# Mutating a nanobody against ribosomal protein uL29

The target is large ribosomal subunit protein uL29 from a Patescibacteria bacterium.

Target sequence: MKLKEIRAKSVSDLQKLLAEKRETLRDIRFKVSQNQHKNYNELGVLKSDIAQILTVMKEMKLVDELSNKDSK

Starting nanobody, numbered sequentially along the chain: DVQLVESGGGLVQPGGSLRLSCAYSGSVSSIFAVDWYRQAPGKERELVAGIIKGSSKYADSTNYADSVKGRFTISRDSAKNTVYLQMNSLKPEDTAVYYCNAETYRRGELYNYWGQGTQVTVSS

Modelled complex:
Amino acid sequence: MKLKEIRAKSVSDLQKLLAEKRETLRDIRFKVSQNQHKNYNELGVLKSDIAQILTVMKEMKLVDELSNKDSK
Amino acid sequence: DVQLVESGGGLVQPGGSLRLSCAYSGSVSSIFAVDWYRQAPGKERELVAGIIKGSSKYADSTNYADSVKGRFTISRDSAKNTVYLQMNSLKPEDTAVYYCNAETYRRGELYNYWGQGTQVTVSS
Repeated sequence: MKLKEIRAKSVSDLQKLLAEKRETLRDIRFKVSQNQHKNYNELGVLKSDIAQILTVMKEMKLVDELSNKDSK
Repeated sequence: DVQLVESGGGLVQPGGSLRLSCAYSGSVSSIFAVDWYRQAPGKERELVAGIIKGSSKYADSTNYADSVKGRFTISRDSAKNTVYLQMNSLKPEDTAVYYCNAETYRRGELYNYWGQGTQVTVSS
């Protein structure tokens, strides 16, 4: 998924997309731990997609709110 | 690094309720999601519920396994650095060790941190 496509999405769409990709990542991680999934390229693509979504949401200052509560 | 401590497990009768707590500490600002998993004897660890942290502009996003929808509620208290799992209408098949997992995003990298687990037993 390209960064340009991610930047074109609304916050609501990004939240939904993030939830969907996290679910897929959890499922693949689980299958890998059981030796039932041999295509590790899919895992890397999902991690990259999630990282890009989080970066764009952070640019919107949406992920960063908790940092202020935990400053010490 | 992030540390997680689960609590609130115990023995309960069918139909009963428990509230689990997942207290997190350390580099907590990097946490973007917290999930509850469970593992019953002889079974694989499975997702129960998850919460993706929201912001001042939009609410937290929650999700549930089909087997617990309508019975379990995940919530977050940011002031206490704690995520809760309210478990109602408990059934024997809910018996498992429950784990919380925090997913962090920092400098372009994703990491997961796990707690030690808390036992929930539903039995007459």

All structures and binding effects here are computed, and none has been tested experimentally.

## Step 1: L110F

Would L110F disrupt binding to the target?

Result: No, predicted binding looks undisturbed. The binder's Leu110, in CDR3, packs against target Lys47 and Ile50. The larger phenylalanine keeps only the Lys47 contact, and the nanobody sits differently. The starting sequence remains the working design.

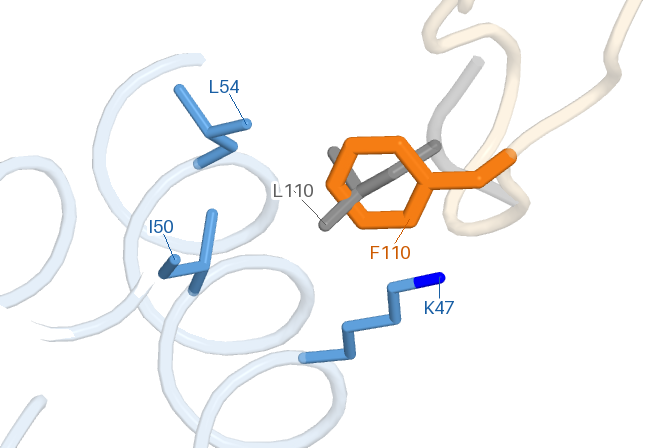
L110F near target Lys47, Ile50 and Leu54, with the old side chain gray, the new one orange and target residues blue. Throughout, dashed lines are the polar contacts of just the one model drawn; the text goes by what most predictions agree on, which may be fewer bonds.

## Step 2: V28H/F32M

What is the expected affinity change for V28H/F32M?

Result: A decrease. In the binder's CDR1, Val28 has no lasting contact, while Phe32 lies against target Leu18, Arg22 and Leu54. The variant cannot be placed reliably. Trading a flat ring for flexible methionine is a plausible cause, though the two mutations cannot be separated.

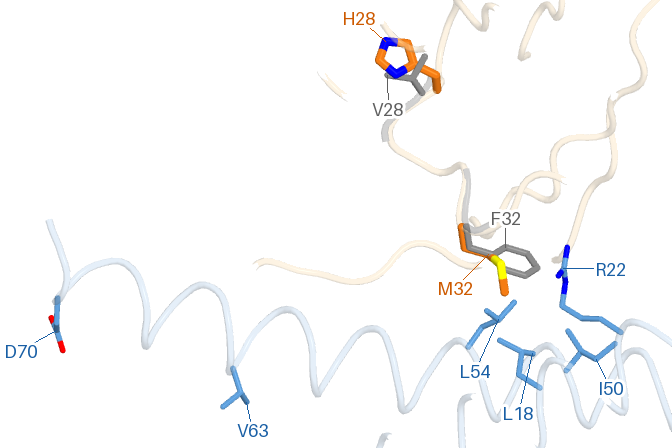
F32M and V28H, shown with target Leu18, Arg22, Ile50 and Leu54.

## Step 3: F32I

Does F32I tend to improve or spoil binding?

Result: It is predicted to spoil it, leaving no dependable binding pose. Isoleucine is still hydrophobic, but shorter and branched near the backbone. The target's Leu18, Arg22 and Leu54 may need the broad face of an aromatic ring.

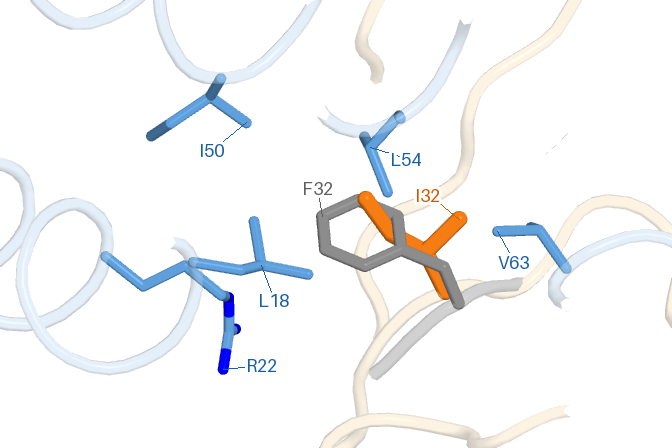
F32I laid onto the earlier pose, near target Leu18, Arg22 and Leu54.

## Step 4: F32Y/A33Q

If I introduce F32Y/A33Q, does binding go down?

Result: Yes, it drops in the prediction, and the nanobody's placement becomes uncertain. Tyrosine keeps the ring at binder position 32 and adds a hydroxyl. Next door, Ala33 only grazes target Arg22, and glutamine needs much more room. This pair alone cannot show which mutation is responsible.

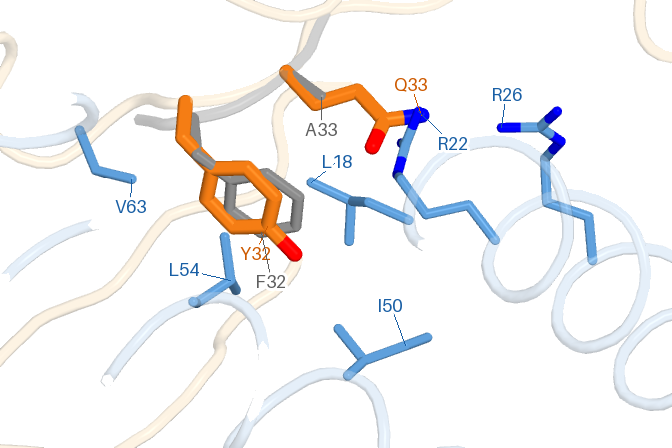
F32Y and A33Q laid onto the earlier pose, near target Leu18, Arg22 and Arg26.

## Step 5: S29T/I52F

Would S29T/I52F disrupt binding?

Result: Yes, modeled binding is disrupted. The binder's Ser29 in CDR1 has no regular partner, but Ile52 in CDR2 nestles against target Leu18, Ala19 and Arg22. No convincing complex emerges. A ring may be too bulky there, although S29T could contribute.

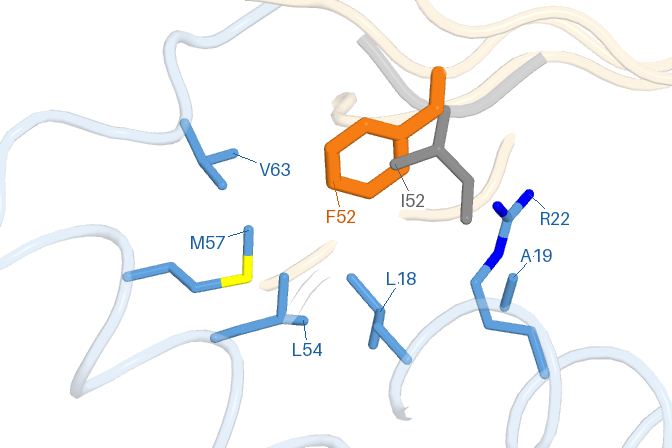
I52F beside target Leu18, Ala19 and Arg22.

## Step 6: I52Y

How is affinity expected to change with I52Y?

Result: It decreases, again without a trustworthy pose. This time the ring at binder position 52 is the only change. Together with the previous step, that suggests the helix surface around target Ala19 suits a compact aliphatic side chain.

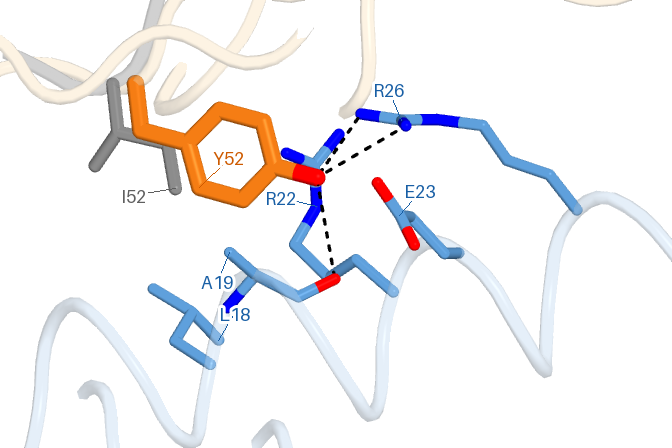
I52Y near target Leu18, Ala19, Arg22 and Glu23.

## Step 7: S55D/L110D

Could you tell me whether S55D/L110D improves or spoils binding?

Result: It tends to spoil predicted binding, and the binding mode is unresolved. The binder's Ser55 in CDR2 brushes target Lys61, and Leu110 rests on Lys47 and Ile50. Aspartates might seem natural partners for lysines, but a charge beside hydrophobic Ile50 could be costly. Either mutation may be at fault.

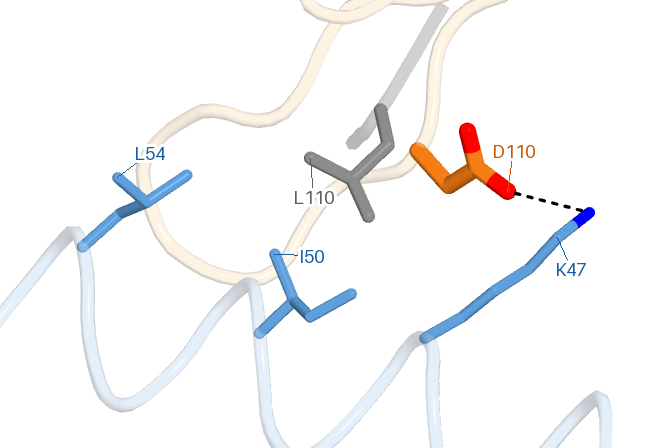
L110D near target Lys47, Ile50 and Leu54.

## Step 8: S29R/S56A

So if I introduce S29R/S56A, does binding fall?

Result: No, it is predicted to hold steady. Binder positions 29 in CDR1 and 56 in CDR2 make no persistent contact before or after, which probably explains their tolerance. Elsewhere, binder Tyr105 gains packing against target Thr55, without evident benefit. The working design stays the same.

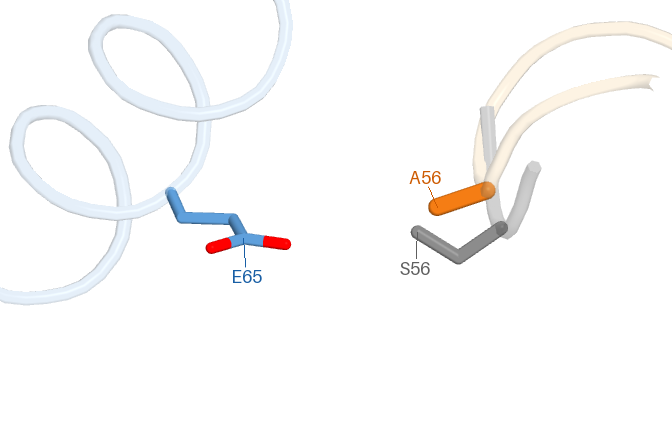
S56A with target Glu65.

## Step 9: D35R

Would D35R disrupt binding?

Result: Yes, computed binding is disrupted. The binder's Asp35 in CDR1 forms salt bridges with target Arg22 and Arg26. The variant has no credible pose, probably because arginine replaces that attraction with repulsion and adds bulk.

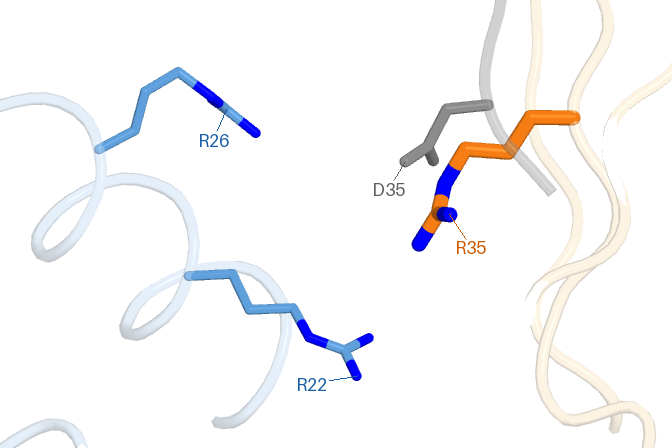
D35R with target Arg22 and Arg26.

## Step 10: D35E

What affinity change is expected for D35E?

Result: A decrease. Glutamate preserves the binder's negative charge but extends it by one carbon, and the complex no longer models reliably. The salt bridges to target Arg22 and Arg26 seem to depend on reach as well as charge.

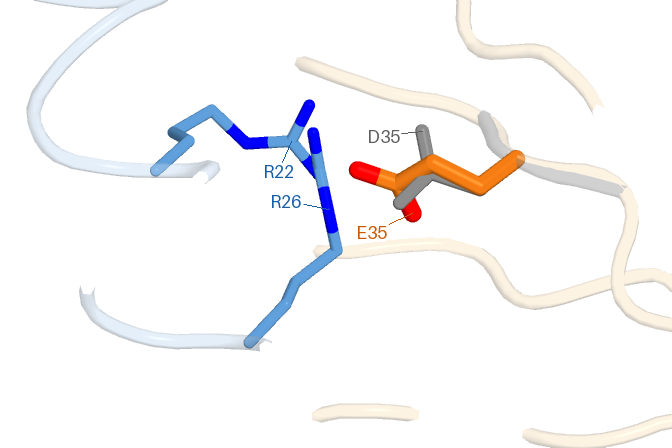
D35E laid onto the earlier pose, with target Arg22 and Arg26.

## Step 11: L110A

Does L110A tend to help or harm binding?

Result: It seems to do neither in the model. Alanine gives up the binder's packing against target Lys47 and Ile50, and the pose shifts. Leucine therefore looks dispensable, though the altered pose clouds the comparison. The working design keeps it.

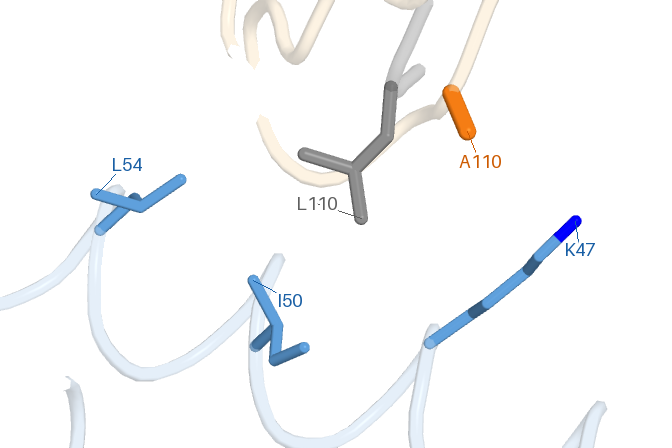
L110A near target Lys47, Ile50 and Leu54.

## Step 12: R106E/N112Q

If I introduce R106E/N112Q, does binding go down?

Result: No, predicted binding goes up, and this becomes the working design. Both mutations lie in the binder's CDR3. Asn112 only skims target Arg29, whereas the longer glutamine packs against it. Position 106 has no stable contact either way, but reversing its charge may suit this arginine- and lysine-rich surface. The gain belongs to the pair.

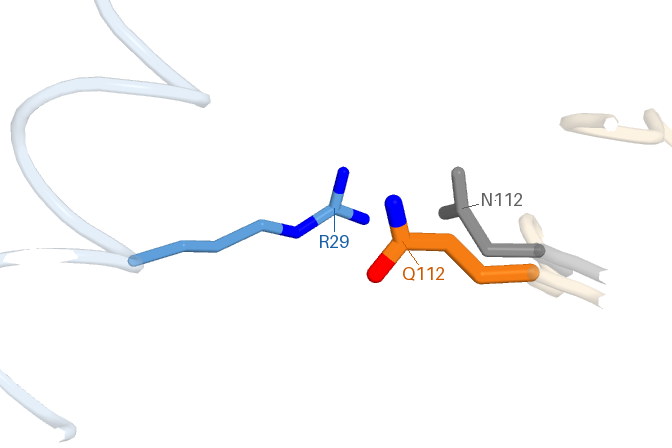
N112Q beside target Arg29.

## Step 13: G54N/L110Q

Would G54N/L110Q disrupt binding?

Result: Yes, predicted binding is severely disrupted, with no reliable pose. The binder's Gly54 in CDR2 lightly touches target Gln15, and replacing it could strain a loop that relies on glycine's flexibility. Glutamine at binder position 110 also brings a polar group toward target Ile50. Their separate effects are unknown.

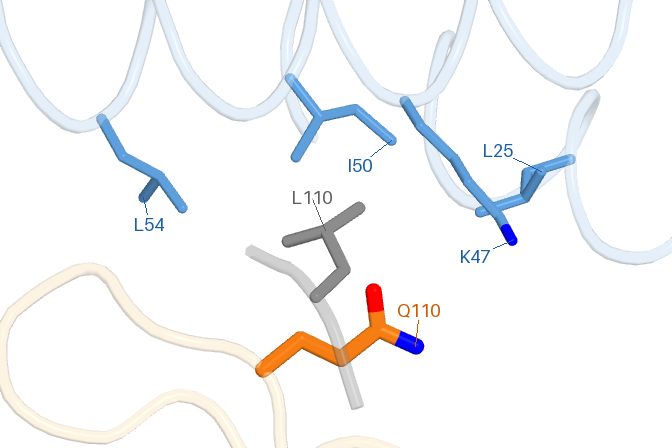
L110Q near target Leu25, Lys47, Ile50 and Leu54.

## Step 14: D35E/L110V

What is the expected affinity change for D35E/L110V?

Result: A large decrease, with no dependable placement. The binder's salt bridges to target Arg22 and Arg26 are altered along with its packing on Lys47 and Ile50. D35E already lowered predicted binding alone, so it is the likelier cause, and little can be concluded about valine.

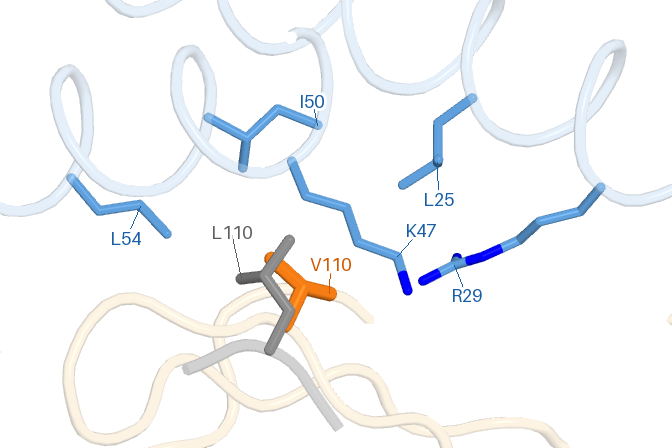
L110V laid onto the earlier pose, near target Lys47, Ile50 and Leu54.

## Step 15: F32Y

Could you tell me whether F32Y alone improves or spoils binding?

Result: It is predicted to improve it and joins the working design. The binder's Tyr32 retains the ring's packing on target Leu18, Arg22 and Leu54 and adds a hydrogen bond to Arg22, a likely source of the gain. This casts suspicion on A33Q in step 4, although the working design has since changed.

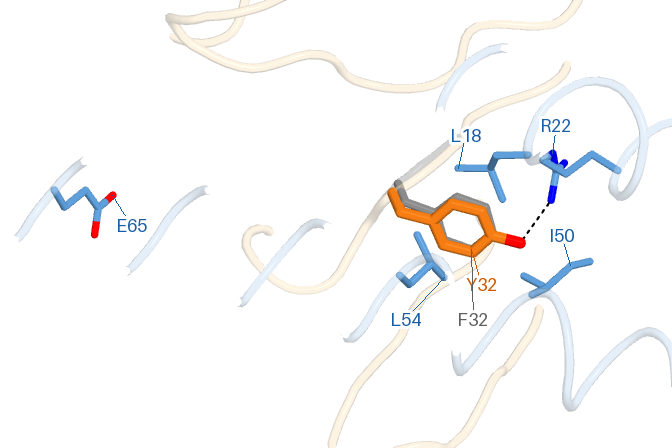
F32Y with target Leu18, Arg22, Ile50 and Leu54.

## Step 16: Y105F

So with Y105F, does binding go down?

Result: No, modeled binding holds steady. The binder's Tyr105 in CDR3 hydrogen-bonds to target Thr55 and the backbone of Ala51. Phenylalanine loses both bonds but still packs on Ala51, Leu54 and Thr55, suggesting that the ring matters more than the hydroxyl. Tyrosine stays in the working design.

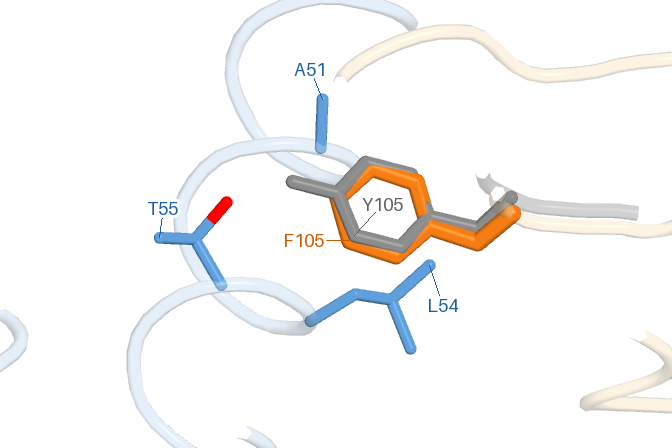
Y105F against target Ala51, Leu54 and Thr55.

## Step 17: K57R/E103D

Would K57R/E103D disrupt binding?

Result: Yes, predicted binding weakens. In the binder's CDR2, Arg57 keeps lysine's packing against target Asp64 and adds a salt bridge to it. In CDR3, Asp103 keeps glutamate's salt bridges to target Arg22 and Arg29. These contacts do not explain the decline, and neither mutation can be singled out.

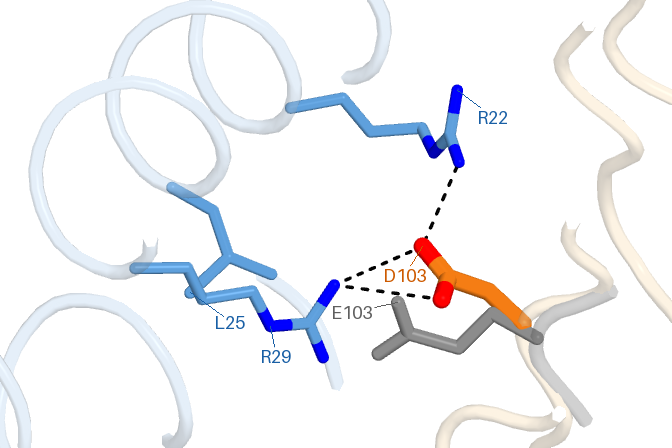
E103D with target Arg22, Leu25 and Arg29.

## Step 18: G50I/G108S

How is affinity expected to change with G50I/G108S?

Result: It falls sharply, and no convincing pose remains. The binder's Gly50 in CDR2 just reaches target Arg26, as Gly108 in CDR3 does Ala51. Added side chains could crowd the interface or distort the loops, though which position suffers is unclear.

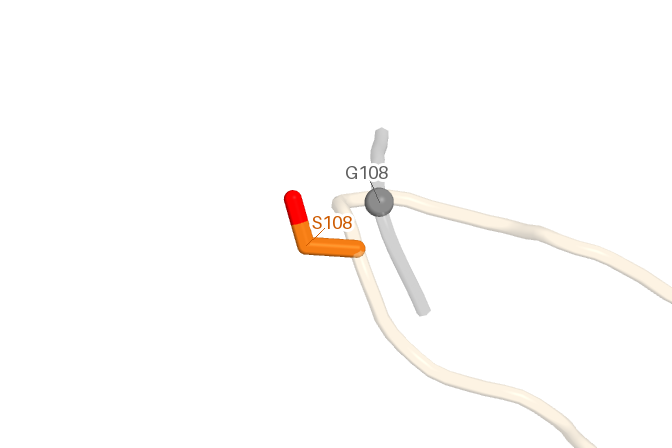
G108S laid onto the earlier pose, with no target residue close enough to be drawn.

## Step 19: K57I

Does K57I tend to improve or spoil binding?

Result: It tends to improve predicted binding and enters the working design. The binder's Lys57 packs only against target Asp64, whereas isoleucine also reaches Met60 and Lys61. Elsewhere, binder Tyr32 gains contact with target Ile50. Hydrophobic packing on methionine and lysine's carbon chain seems more useful here than a positive charge.

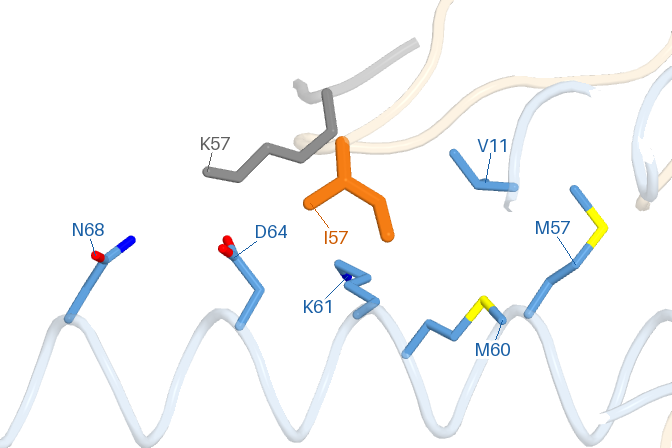
K57I near target Met57, Met60, Lys61 and Asp64.

## The final design

The best design carries F32Y/K57I/R106E/N112Q. It is predicted to bind far better than the starting nanobody, with moderate confidence in the modeled interface.

Final sequence: DVQLVESGGGLVQPGGSLRLSCAYSGSVSSIYAVDWYRQAPGKERELVAGIIKGSSIYADSTNYADSVKGRFTISRDSAKNTVYLQMNSLKPEDTAVYYCNAETYERGELYQYWGQGTQVTVSS

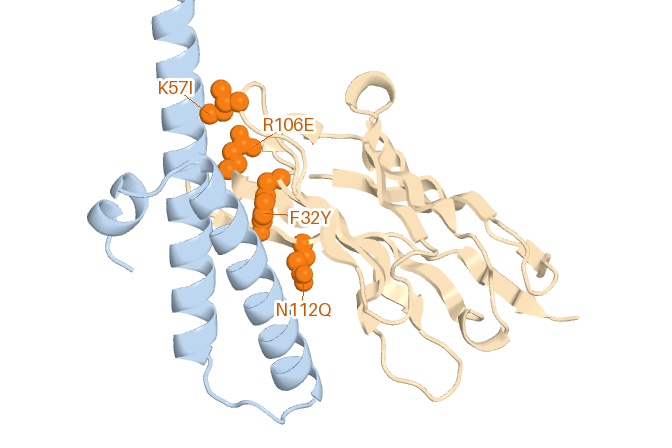
The whole final complex, with the target pale blue, the binder pale orange and side chains that differ from the start as orange spheres.

## What the target wants from a binder

The predictions favor acidic side chains facing the target's helical arginines. Binder Asp35 bridges Arg22 and Arg26, and neither glutamate nor arginine substitutes well. Binder Glu103 bridges Arg22 and Arg29, while Gln112, introduced together with Glu106, packs against and hydrogen-bonds to Arg29 in the final model.

Around these charges, the models favor well-fitted packing. Binder position 32 prefers an aromatic ring, ideally tyrosine, against target Arg22, Ile50 and Leu54. Position 105 accepts tyrosine or phenylalanine over target Ala51 and Leu54. Isoleucine suits both position 52, against target Leu18, Ala19 and Arg22, and position 57, against Met60, Lys61 and Asp64. Binder Glu44, Leu47, Tyr58 and Ala59 also touch the target but were never varied, and position 110 tolerates alanine or phenylalanine with a changed pose.

The predictions argue against changing Asp35, removing the ring at binder position 32 or adding one at 52. On weaker evidence from paired mutations, they also discourage enlarging the binder's Ala33, Gly50, Gly54 or Gly108, or placing a polar side chain at 110.